# Fitting an antibody to a bacterial YcbK family protein

This site on a bacterial YcbK family protein posed a problem of mixed chemistry. Aromatic rings and a methionine lay among amides and acids, so an antibody Fv had to cover greasy surface without leaving polar groups buried and unpaired. Each effect reported here rests on a prediction of the interface, with structures and outcomes alike computed rather than measured.

Target sequence: MTNQTNWRWPDFSRVEMSCRHCEQAYHWPAFMDALQAARDQIGRPFHILSAHRCSLHNARVGGASRSQHLRLAVDIALRDHDPGALYMSLSEAGFTGFGFYTTFIHADMGPVRQWFGTRKARTLWQQD

Starting antibody: VH: EVQLVESGGGLVQPGGSLRLSCAASGFDILIHFIHWVRQAPGKGLEWVARISPFLRITRYADSVKGRFTISADTSKNTAYLQMNSLRAEDTAVYYCAKFRGRGGVDSEDVWGQGTLVTVSS VL: DIQMTQSPSSLSASVGDRVTITCRASQDISSDWRKRVAWYQQKPGKAPKLLIYWASDLASGVPSRFSGSGSGTDFTLTISSLQPEDFATYYCQQRVLFTATFGQGTKVEIK

A model of the two together, with the target as the first chain:
């Protein structure tokens, strides 16, 4: 045990970023720095719906076998946010993969890519 | 190899319209924010508008709201600035740009060479 | 809208001088998003060139004599030892609230 309780991200907890099944964290300071920077720009709390998933939990929730959640990704609820502002802050902070859903945005640092989770999500996110 | 090239500038009368183009090469505008910034002769830089092409989200400076429209055609890798109800104070060199973020997809600051718009009767 | 006011509007300096340019935001900005300040250099007839982003990070290929700092509403660009190629106009830029705002510019001239 490194007794390095150097959790330096004041607007996030280790618990909310850990797997909800096994409570293990994925240690990735650069990811957390970017997440905190995006949160700072928004100035409103992020509601983390999902972050790290262990392989068992990922399978149980229907996640892809190569999901970035198996390392670290974040699903942030859209409630109380301007969706466009949320996306812009995450993109400027250095996230590279984005999934647009009806109730949340997915962000990760995997391959550069963007997608809509459903047709309804496309309608919600693309106002034209 | 990453490049932005503006075109479409020229002389136009007050009240007229003009459409500027910003052609990108070496990267895909779909996943980036594209900005227009203008500079009146002998003056400083003024931000004009921004688009997120994938989501079609736009933002405008107060000085151009209601008169200018930013858009993108991702199949042509090109952004546009439609300028309507032009005024003498819109006379400027218009740049398109991609600003550097903290990292990720926006790891490089890119500006075009600019295109001159002159609004004069 | 957040206005950025640069000081001075112009200055004369010699090669080797230490030059300091300041930029002040017009509104009470929470400390965390003040980091979204950039500095640009522009020479006549050319597009602006990024020097500093995130208030203090040096852009790729920019000489280490350039540095940025800032807290609260006040931000500073410093050139530690002015070189002949540094005679240009400098702009601060703020990217808070998902727009951008430039300062009015500071012209650095040969004394």
């Amino acid at each position: 045990m490194t007794n390095q309780t150097n959790w330096r991200w004041p607007d996030f907890s280790r618990v909310e970023m850990s797997c909800r099944h096994c409570e293990q964290a994925y240690h990735w300071p650069a990811f957390m720095d970017a997440l905190q920077a995006a949160r700072d720009q928004i100035g409103r709390p992020f509601h983390i719906l999902s972050a790290h998933r262990c392989s068992l939990h990922n399978a149980r929730v229907g996640g892809a076998s190569r999901s970035q959640h198996l390392r670290l990704a974040v699903d942030i609820a859209l409630r109380d946010h301007d969706p466009g502002a949320l996306y812009m802050s995450l993109s400027e902070a250095g996230f590279t993969g984005f999934g647009f859903y009806t109730t949340f945005i997915h962000a990760d640092m995997g391959p550069v890519r963007q997608w809509f989770g459903t047709r309804k999500a496309r309608t919600l996110w693309q106002q034209d | 190899e990453v490049q932005l090239v503006e075109s479409g500038g020229g002389l136009v009368q007050p009240g007229g319209s003009l459409r500027l183009s910003c052609a990108a090469s070496g990267f895909d505008i779909l996943i980036h924010f594209i900005h227009w910034v203008r500079q009146a002769p002998g003056k400083g830089l003024e931000w004009v508008a921004r688009i997120s092409p994938f989501l079609r989200i736009t933002r405008y400076a107060d000085s151009v709201k209601g008169r200018f429209t930013i858009s993108a055609d991702t199949s042509k890798n090109t952004a546009y600035l439609q300028m309507n109800s032009l005024r003498a104070e819109d006379t400027a060199v218009y740049y398109c740009a991609k600003f550097r973020g903290r990292g990720g997809v926006d790891s490089e600051d890119v500006w075009g060479q600019g295109t001159l718009v002159t609004v004069s009767s | 809208d957040i206005q950025m006011t640069q000081s001075p509007s112009s200055l004369s300096a010699s090669v080797g001088d230490r030059v300091t340019i300041t930029c002040r935001a017009s509104q009470d900005i929470s400390s965390d998003w003040r980091k979204r300040v950039a500095w640009y250099q522009q020479k006549p007839g050319k597009a602006p060139k990024l020097l500093i982003y995130w208030a203090s990070d040096l852009a790729s290929g920019v000489p280490s004599r350039f540095s940025g700092s800032g807290s609260g509403t006040d931000f500073t660009l410093t050139i530690s030892s002015l070189q002949p190629e540094d005679f240009a106009t400098y702009y601060c830029q703020q990217r808070v609230l998902f727009t951008a705002t430039f300062g009015q510019g500071t012209k650095v001239e040969i004394k």

Numbering runs sequentially along each chain. Antibody residues are labelled heavy-chain or light-chain, and the residues they contact belong to the target.

At the start, heavy-chain CDR-H2 lay against the target's Tyr87, Phe100, Phe116 and Trp125, while the light chain met the helices carrying Gln41 and Met88. Each variant carried one replacement and was compared with the parent sequence, meaning the best design up to that point.

## Light-chain R36K

Light-chain Arg36, in CDR-L1, packed against Gln41 and hydrogen-bonded to it and to the Ala37 backbone. With lysine there, the variant was expected to be a weaker binder. Lysine kept a Gln41 hydrogen bond and formed a salt bridge with Glu92, but the Ala37 bond disappeared, as did CDR-L3 contacts with Gln41 and Ile42. In this pose, arginine's branched tip probably linked partners that one amine could not.

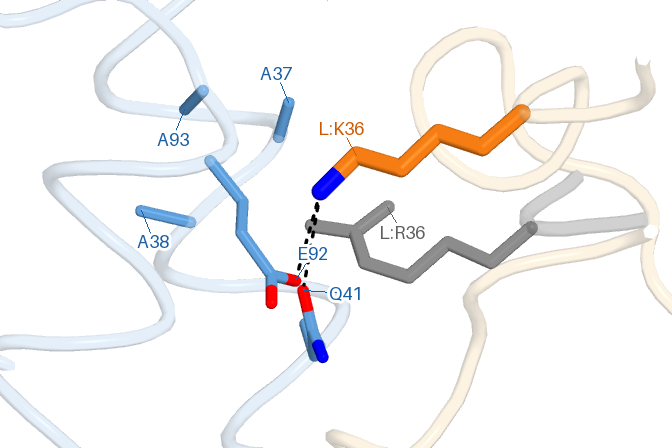
Light-chain R36K near Ala37, Gln41 and Glu92, with the old side chain gray, the new one orange and target residues blue. These views use one predicted model apiece and draw its polar contacts as dashes; the discussion ignores those that don't recur across predictions.

## Heavy-chain L55D

Heavy-chain Leu55, in CDR-H2, nestled among Tyr87, Phe100, Phe116 and Trp125. Aspartate was expected to give a much weaker binder, and no reliable complex emerged. Burying a carboxylate among these rings would probably cost its hydration without supplying a charged partner.

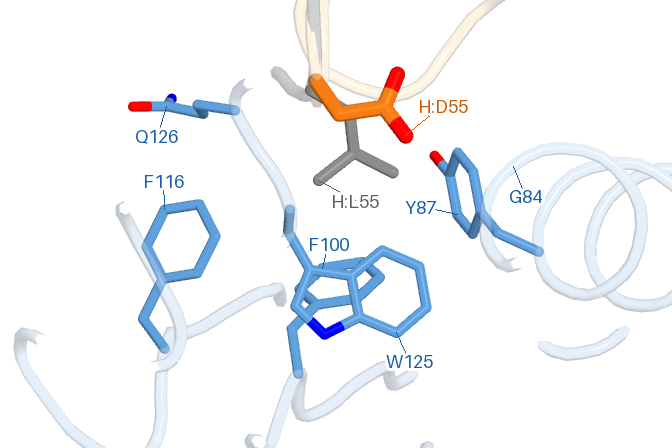
Heavy-chain L55D, overlaid on the parent pose, among Tyr87, Phe100, Phe116 and Trp125.

## Heavy-chain R56N

Neighbouring heavy-chain Arg56 rested against Asp128. The asparagine variant was expected to bind far more weakly and could not be placed with confidence. Lost reach or positive charge near the acidic end of the target may have mattered, although arginine had shown no salt bridge.

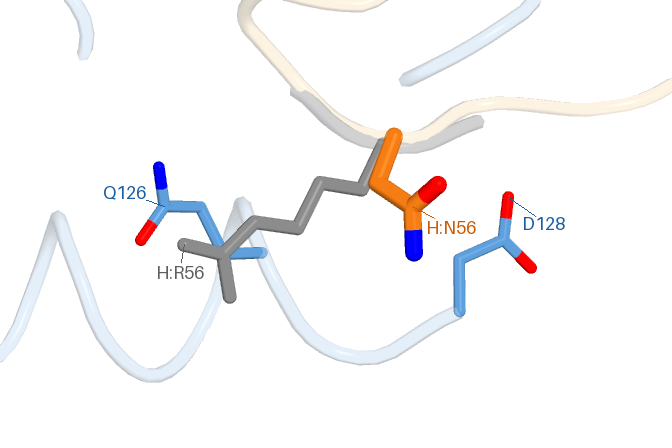
Heavy-chain R56N beside Gln126 and Asp128.

## Heavy-chain V105T

In CDR-H3, heavy-chain Val105 packed against Thr96 and Val112. A weaker binder was expected from the threonine replacement. Threonine made no persistent contact, and other losses included the salt bridge from heavy-chain Arg59 to Asp82. The two side chains have similar shapes, so exchanging a methyl for a hydroxyl was the likely cost.

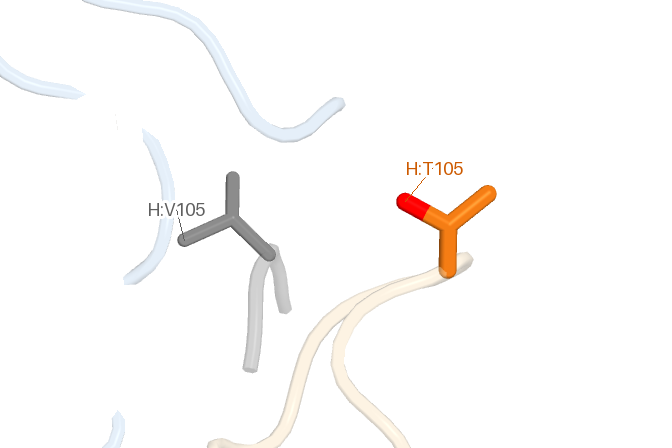
Heavy-chain V105T, with the parent overlaid on the new pose and no target residue near enough to draw.

## Heavy-chain S52K

Heavy-chain Ser52, in CDR-H2, only grazed Tyr87. The lysine variant was expected to be a stronger binder and became the parent sequence. Lysine lay against Tyr87 and hydrogen-bonded to both Tyr87 and Gln114, plausibly because it could reach polar groups that serine could not.

The pose also shifted. Light-chain Asp32, Arg36 and Leu97 gained packing against Ala37, Glu92 and Met88, respectively, while heavy-chain Phe33, Arg50 and Ile57 each lost a contact. The benefit may therefore have extended beyond lysine's own bonds.

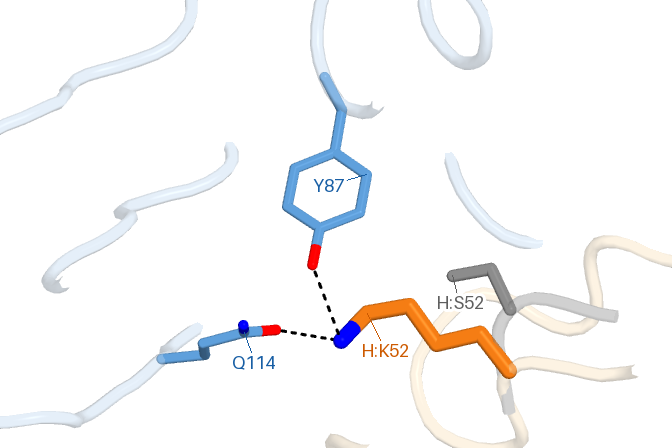
Heavy-chain S52K beside Tyr87 and Gln114.

## Light-chain R36Y

Light-chain Arg36 now hydrogen-bonded to Gln41 and formed packing and a salt bridge with Glu92. Tyrosine was expected to make a much weaker binder, with no dependable pose. A rigid, neutral ring probably suited this polar, acidic spot poorly.

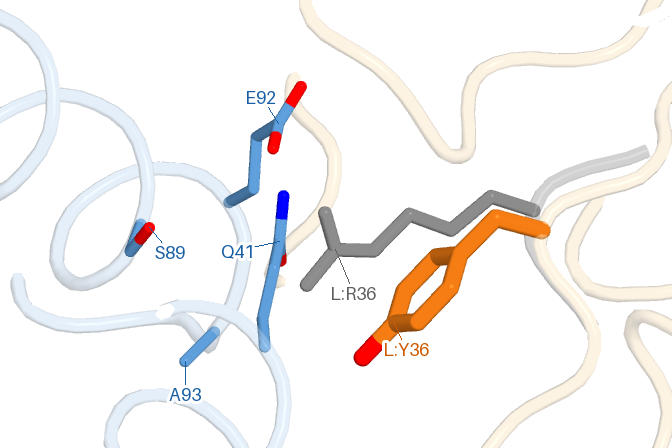
Light-chain R36Y, overlaid on the parent pose, near Gln41 and Glu92.

## Light-chain R95S

Light-chain Arg95, in CDR-L3, had no consistent target contact in this parent. The serine variant was expected to be a far weaker binder. Serine just brushed Glu92, and although some new packing appeared elsewhere, hydrogen bonds from light-chain Arg36 to Gln41 and from light-chain Phe98 to Glu92 were lost. Arginine may have supported the surrounding loops, since its direct contacts could not explain the result.

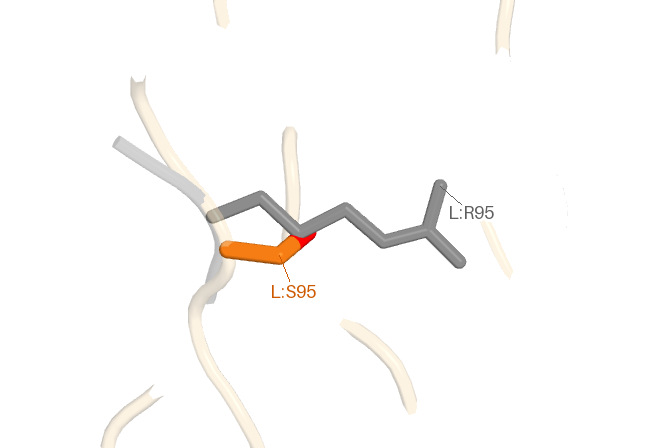
Light-chain R95S, with no target residue near enough to draw.

## Heavy-chain V105A

Heavy-chain Val105 still packed against Val112. Shortening it to alanine was expected to weaken binding greatly. Alanine scarcely reached Val112, and light-chain contacts around Ala37 rearranged. Together with the threonine result, this suggested a need for both bulk and nonpolar character.

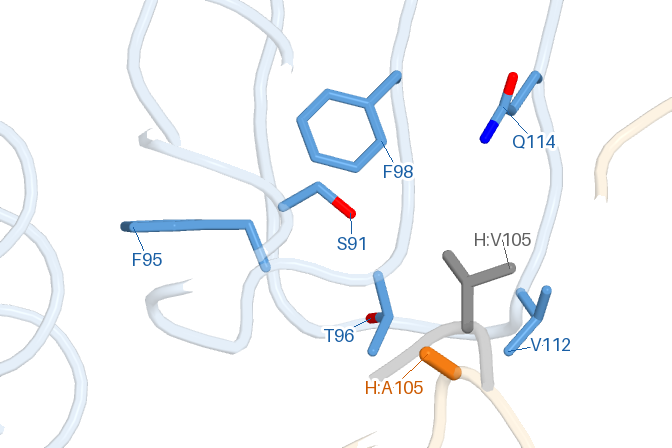
Heavy-chain V105A near Thr96, Val112 and Gln114.

## Heavy-chain K52R

Heavy-chain Lys52 packed against Tyr87 and hydrogen-bonded to it and Gln114. For the arginine variant, the expectation was a much weaker binder, and its placement was unreliable. Charge alone was evidently insufficient. The broad guanidinium group may not have fitted where lysine's compact amine did.

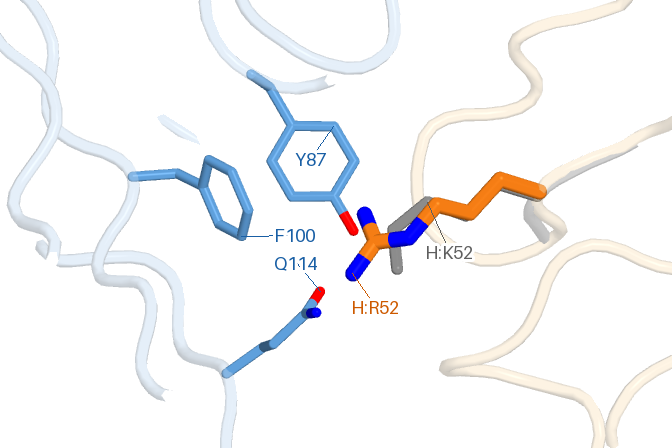
Heavy-chain K52R, overlaid on the parent pose, near Tyr87, Phe100 and Gln114.

## Heavy-chain I57L

Heavy-chain Ile57, in CDR-H2, lay against Met88. Its isomer leucine was expected to give a stronger binder and was carried forward alongside S52K. Leucine kept the Met88 contact and also reached Gly84. Branching farther from the backbone probably let it settle against the open helix surface that glycine leaves.

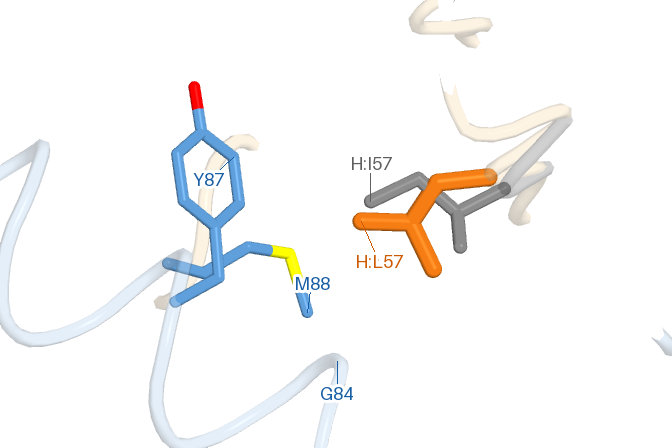
Heavy-chain I57L beside Gly84, Tyr87 and Met88.

## Light-chain L97S

Light-chain Leu97, in CDR-L3, packed against Met88 and made a backbone hydrogen bond with Glu92. With serine, a weaker binder was expected. Serine held no lasting contact, and neighbouring light-chain Phe98 lost its interactions with Ser91 and Glu92. Leucine's nonpolar bulk probably seated the loop so that its backbone could bond.

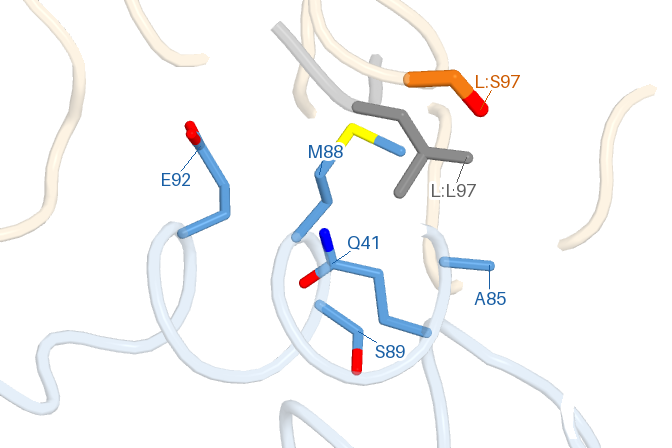
Light-chain L97S near Gln41, Met88 and Glu92.

## Heavy-chain R50F

Heavy-chain Arg50, in CDR-H2, made only glancing contact with Met88. The phenylalanine variant was expected to be a stronger binder, so it became the parent sequence. The ring packed against Met88, heavy-chain Arg59 regained its Asp82 salt bridge, and light-chain Leu97 added contacts with Gln41 and Ser89. Methionine's polarizable sulfur pairs well with aromatic rings, which likely made phenylalanine a better neighbour than a charged group.

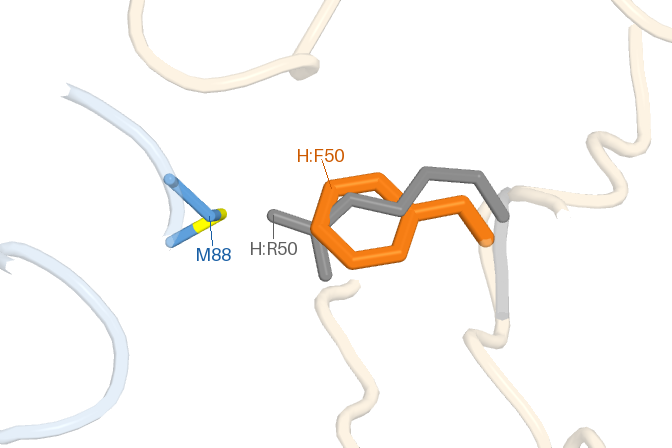
Heavy-chain R50F beside Met88.

## Light-chain W33Y

In CDR-L1, light-chain Trp33 rested against Gln41. The tyrosine variant was expected to be a comparable binder and was not retained. Tyrosine packed against Ala37 instead, suggesting that either ring could find useful surface here.

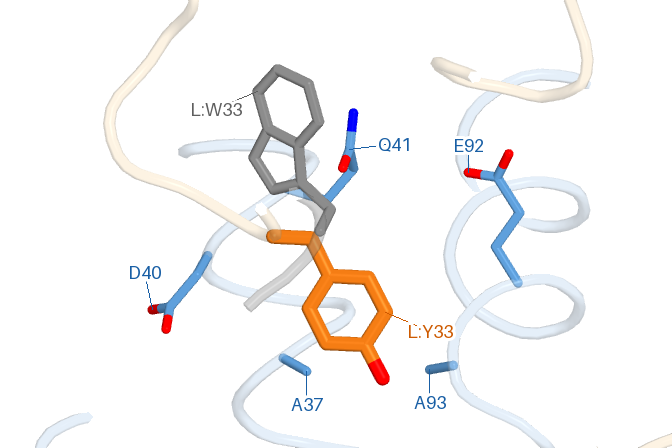
Light-chain W33Y near Ala37, Asp40 and Gln41.

## Heavy-chain I31L

Heavy-chain Ile31, in CDR-H1, packed against Gln114. Leucine left the expected binding essentially unchanged, and the parent stayed. The same contact persisted, so branching apparently mattered little at this position.

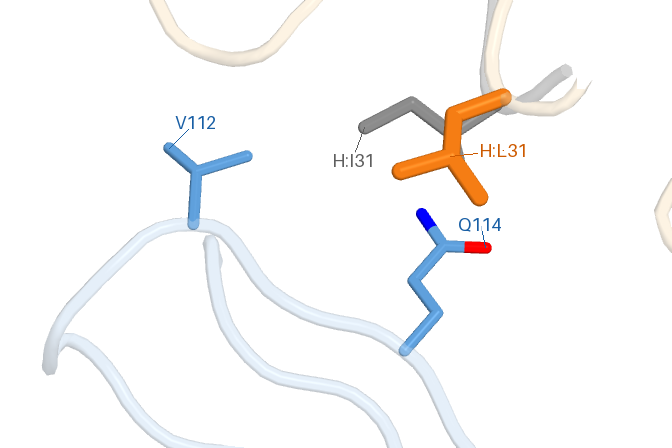
Heavy-chain I31L near Val112 and Gln114.

## Heavy-chain R56N in the Lys52 parent

Heavy-chain Arg56 now packed against Gln126 rather than Asp128. Asparagine was expected to yield a weaker binder, though by less than before. It kept the packing and added a hydrogen bond to the Gln126 backbone, while light-chain Trp33 lost contact with Gln41. Arginine's length or charge may again have counted, but the local contacts did not explain the decline.

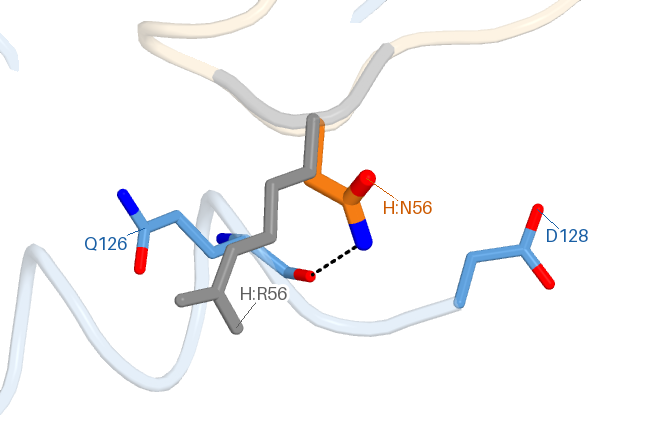
Heavy-chain R56N beside Gln126 and Asp128.

## Light-chain R36K in the Lys52 parent

Light-chain Arg36 still engaged Gln41 and Glu92. This time the lysine variant was expected to be about as strong a binder as the parent, which was kept. Lysine preserved the Gln41 hydrogen bond but lost the Glu92 contacts, and heavy-chain Leu57 gained packing against Tyr87. Arginine no longer had an Ala37 bond to lose, which may explain why the same replacement was now tolerated.

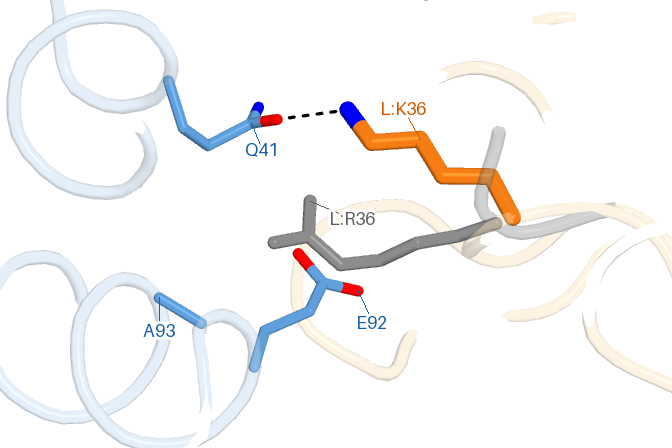
Light-chain R36K near Gln41, Glu92 and Ala93.

## The resulting design

The best design carried heavy-chain R50F+S52K+I57L, all in CDR-H2, with the light chain unchanged. Its interface was predicted with confidence, and it was expected to be a much stronger binder than the starting antibody.

Final antibody: VH: EVQLVESGGGLVQPGGSLRLSCAASGFDILIHFIHWVRQAPGKGLEWVAFIKPFLRLTRYADSVKGRFTISADTSKNTAYLQMNSLRAEDTAVYYCAKFRGRGGVDSEDVWGQGTLVTVSS VL: DIQMTQSPSSLSASVGDRVTITCRASQDISSDWRKRVAWYQQKPGKAPKLLIYWASDLASGVPSRFSGSGSGTDFTLTISSLQPEDFATYYCQQRVLFTATFGQGTKVEIK

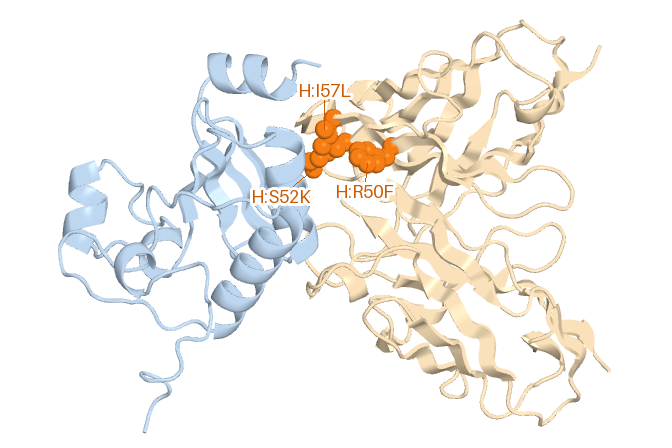
The final complex, with the target pale blue, the antibody pale orange and the side chains of heavy-chain R50F+S52K+I57L as orange spheres.

## What this target wanted from a binder

The predictions favored nonpolar cover for two patches. Heavy-chain Phe54 and Leu55 lay on the aromatic cluster around the target's Phe100 and Phe116, while heavy-chain Phe33, Phe50 and Leu57 joined light-chain Leu97 and Phe98 around Met88. Of these, heavy-chain Phe33 and Phe54 and light-chain Phe98 were never replaced, so their importance was inferred from contacts alone.

Among polar contacts, the predictions favored lysine specifically at heavy-chain 52, bridging Tyr87 and Gln114. They favored a long, basic side chain at light-chain 36, near Gln41 and Glu92, with arginine the safer choice across poses. Heavy-chain 31 and light-chain 33 each tolerated a similar side chain.

The predictions argued against an acid at heavy-chain 55, arginine at heavy-chain 52, tyrosine at light-chain 36, serine at light-chain 97 and asparagine at heavy-chain 56. They also favored keeping heavy-chain Val105 and light-chain Arg95, even though neither held a steady target contact in the final complex.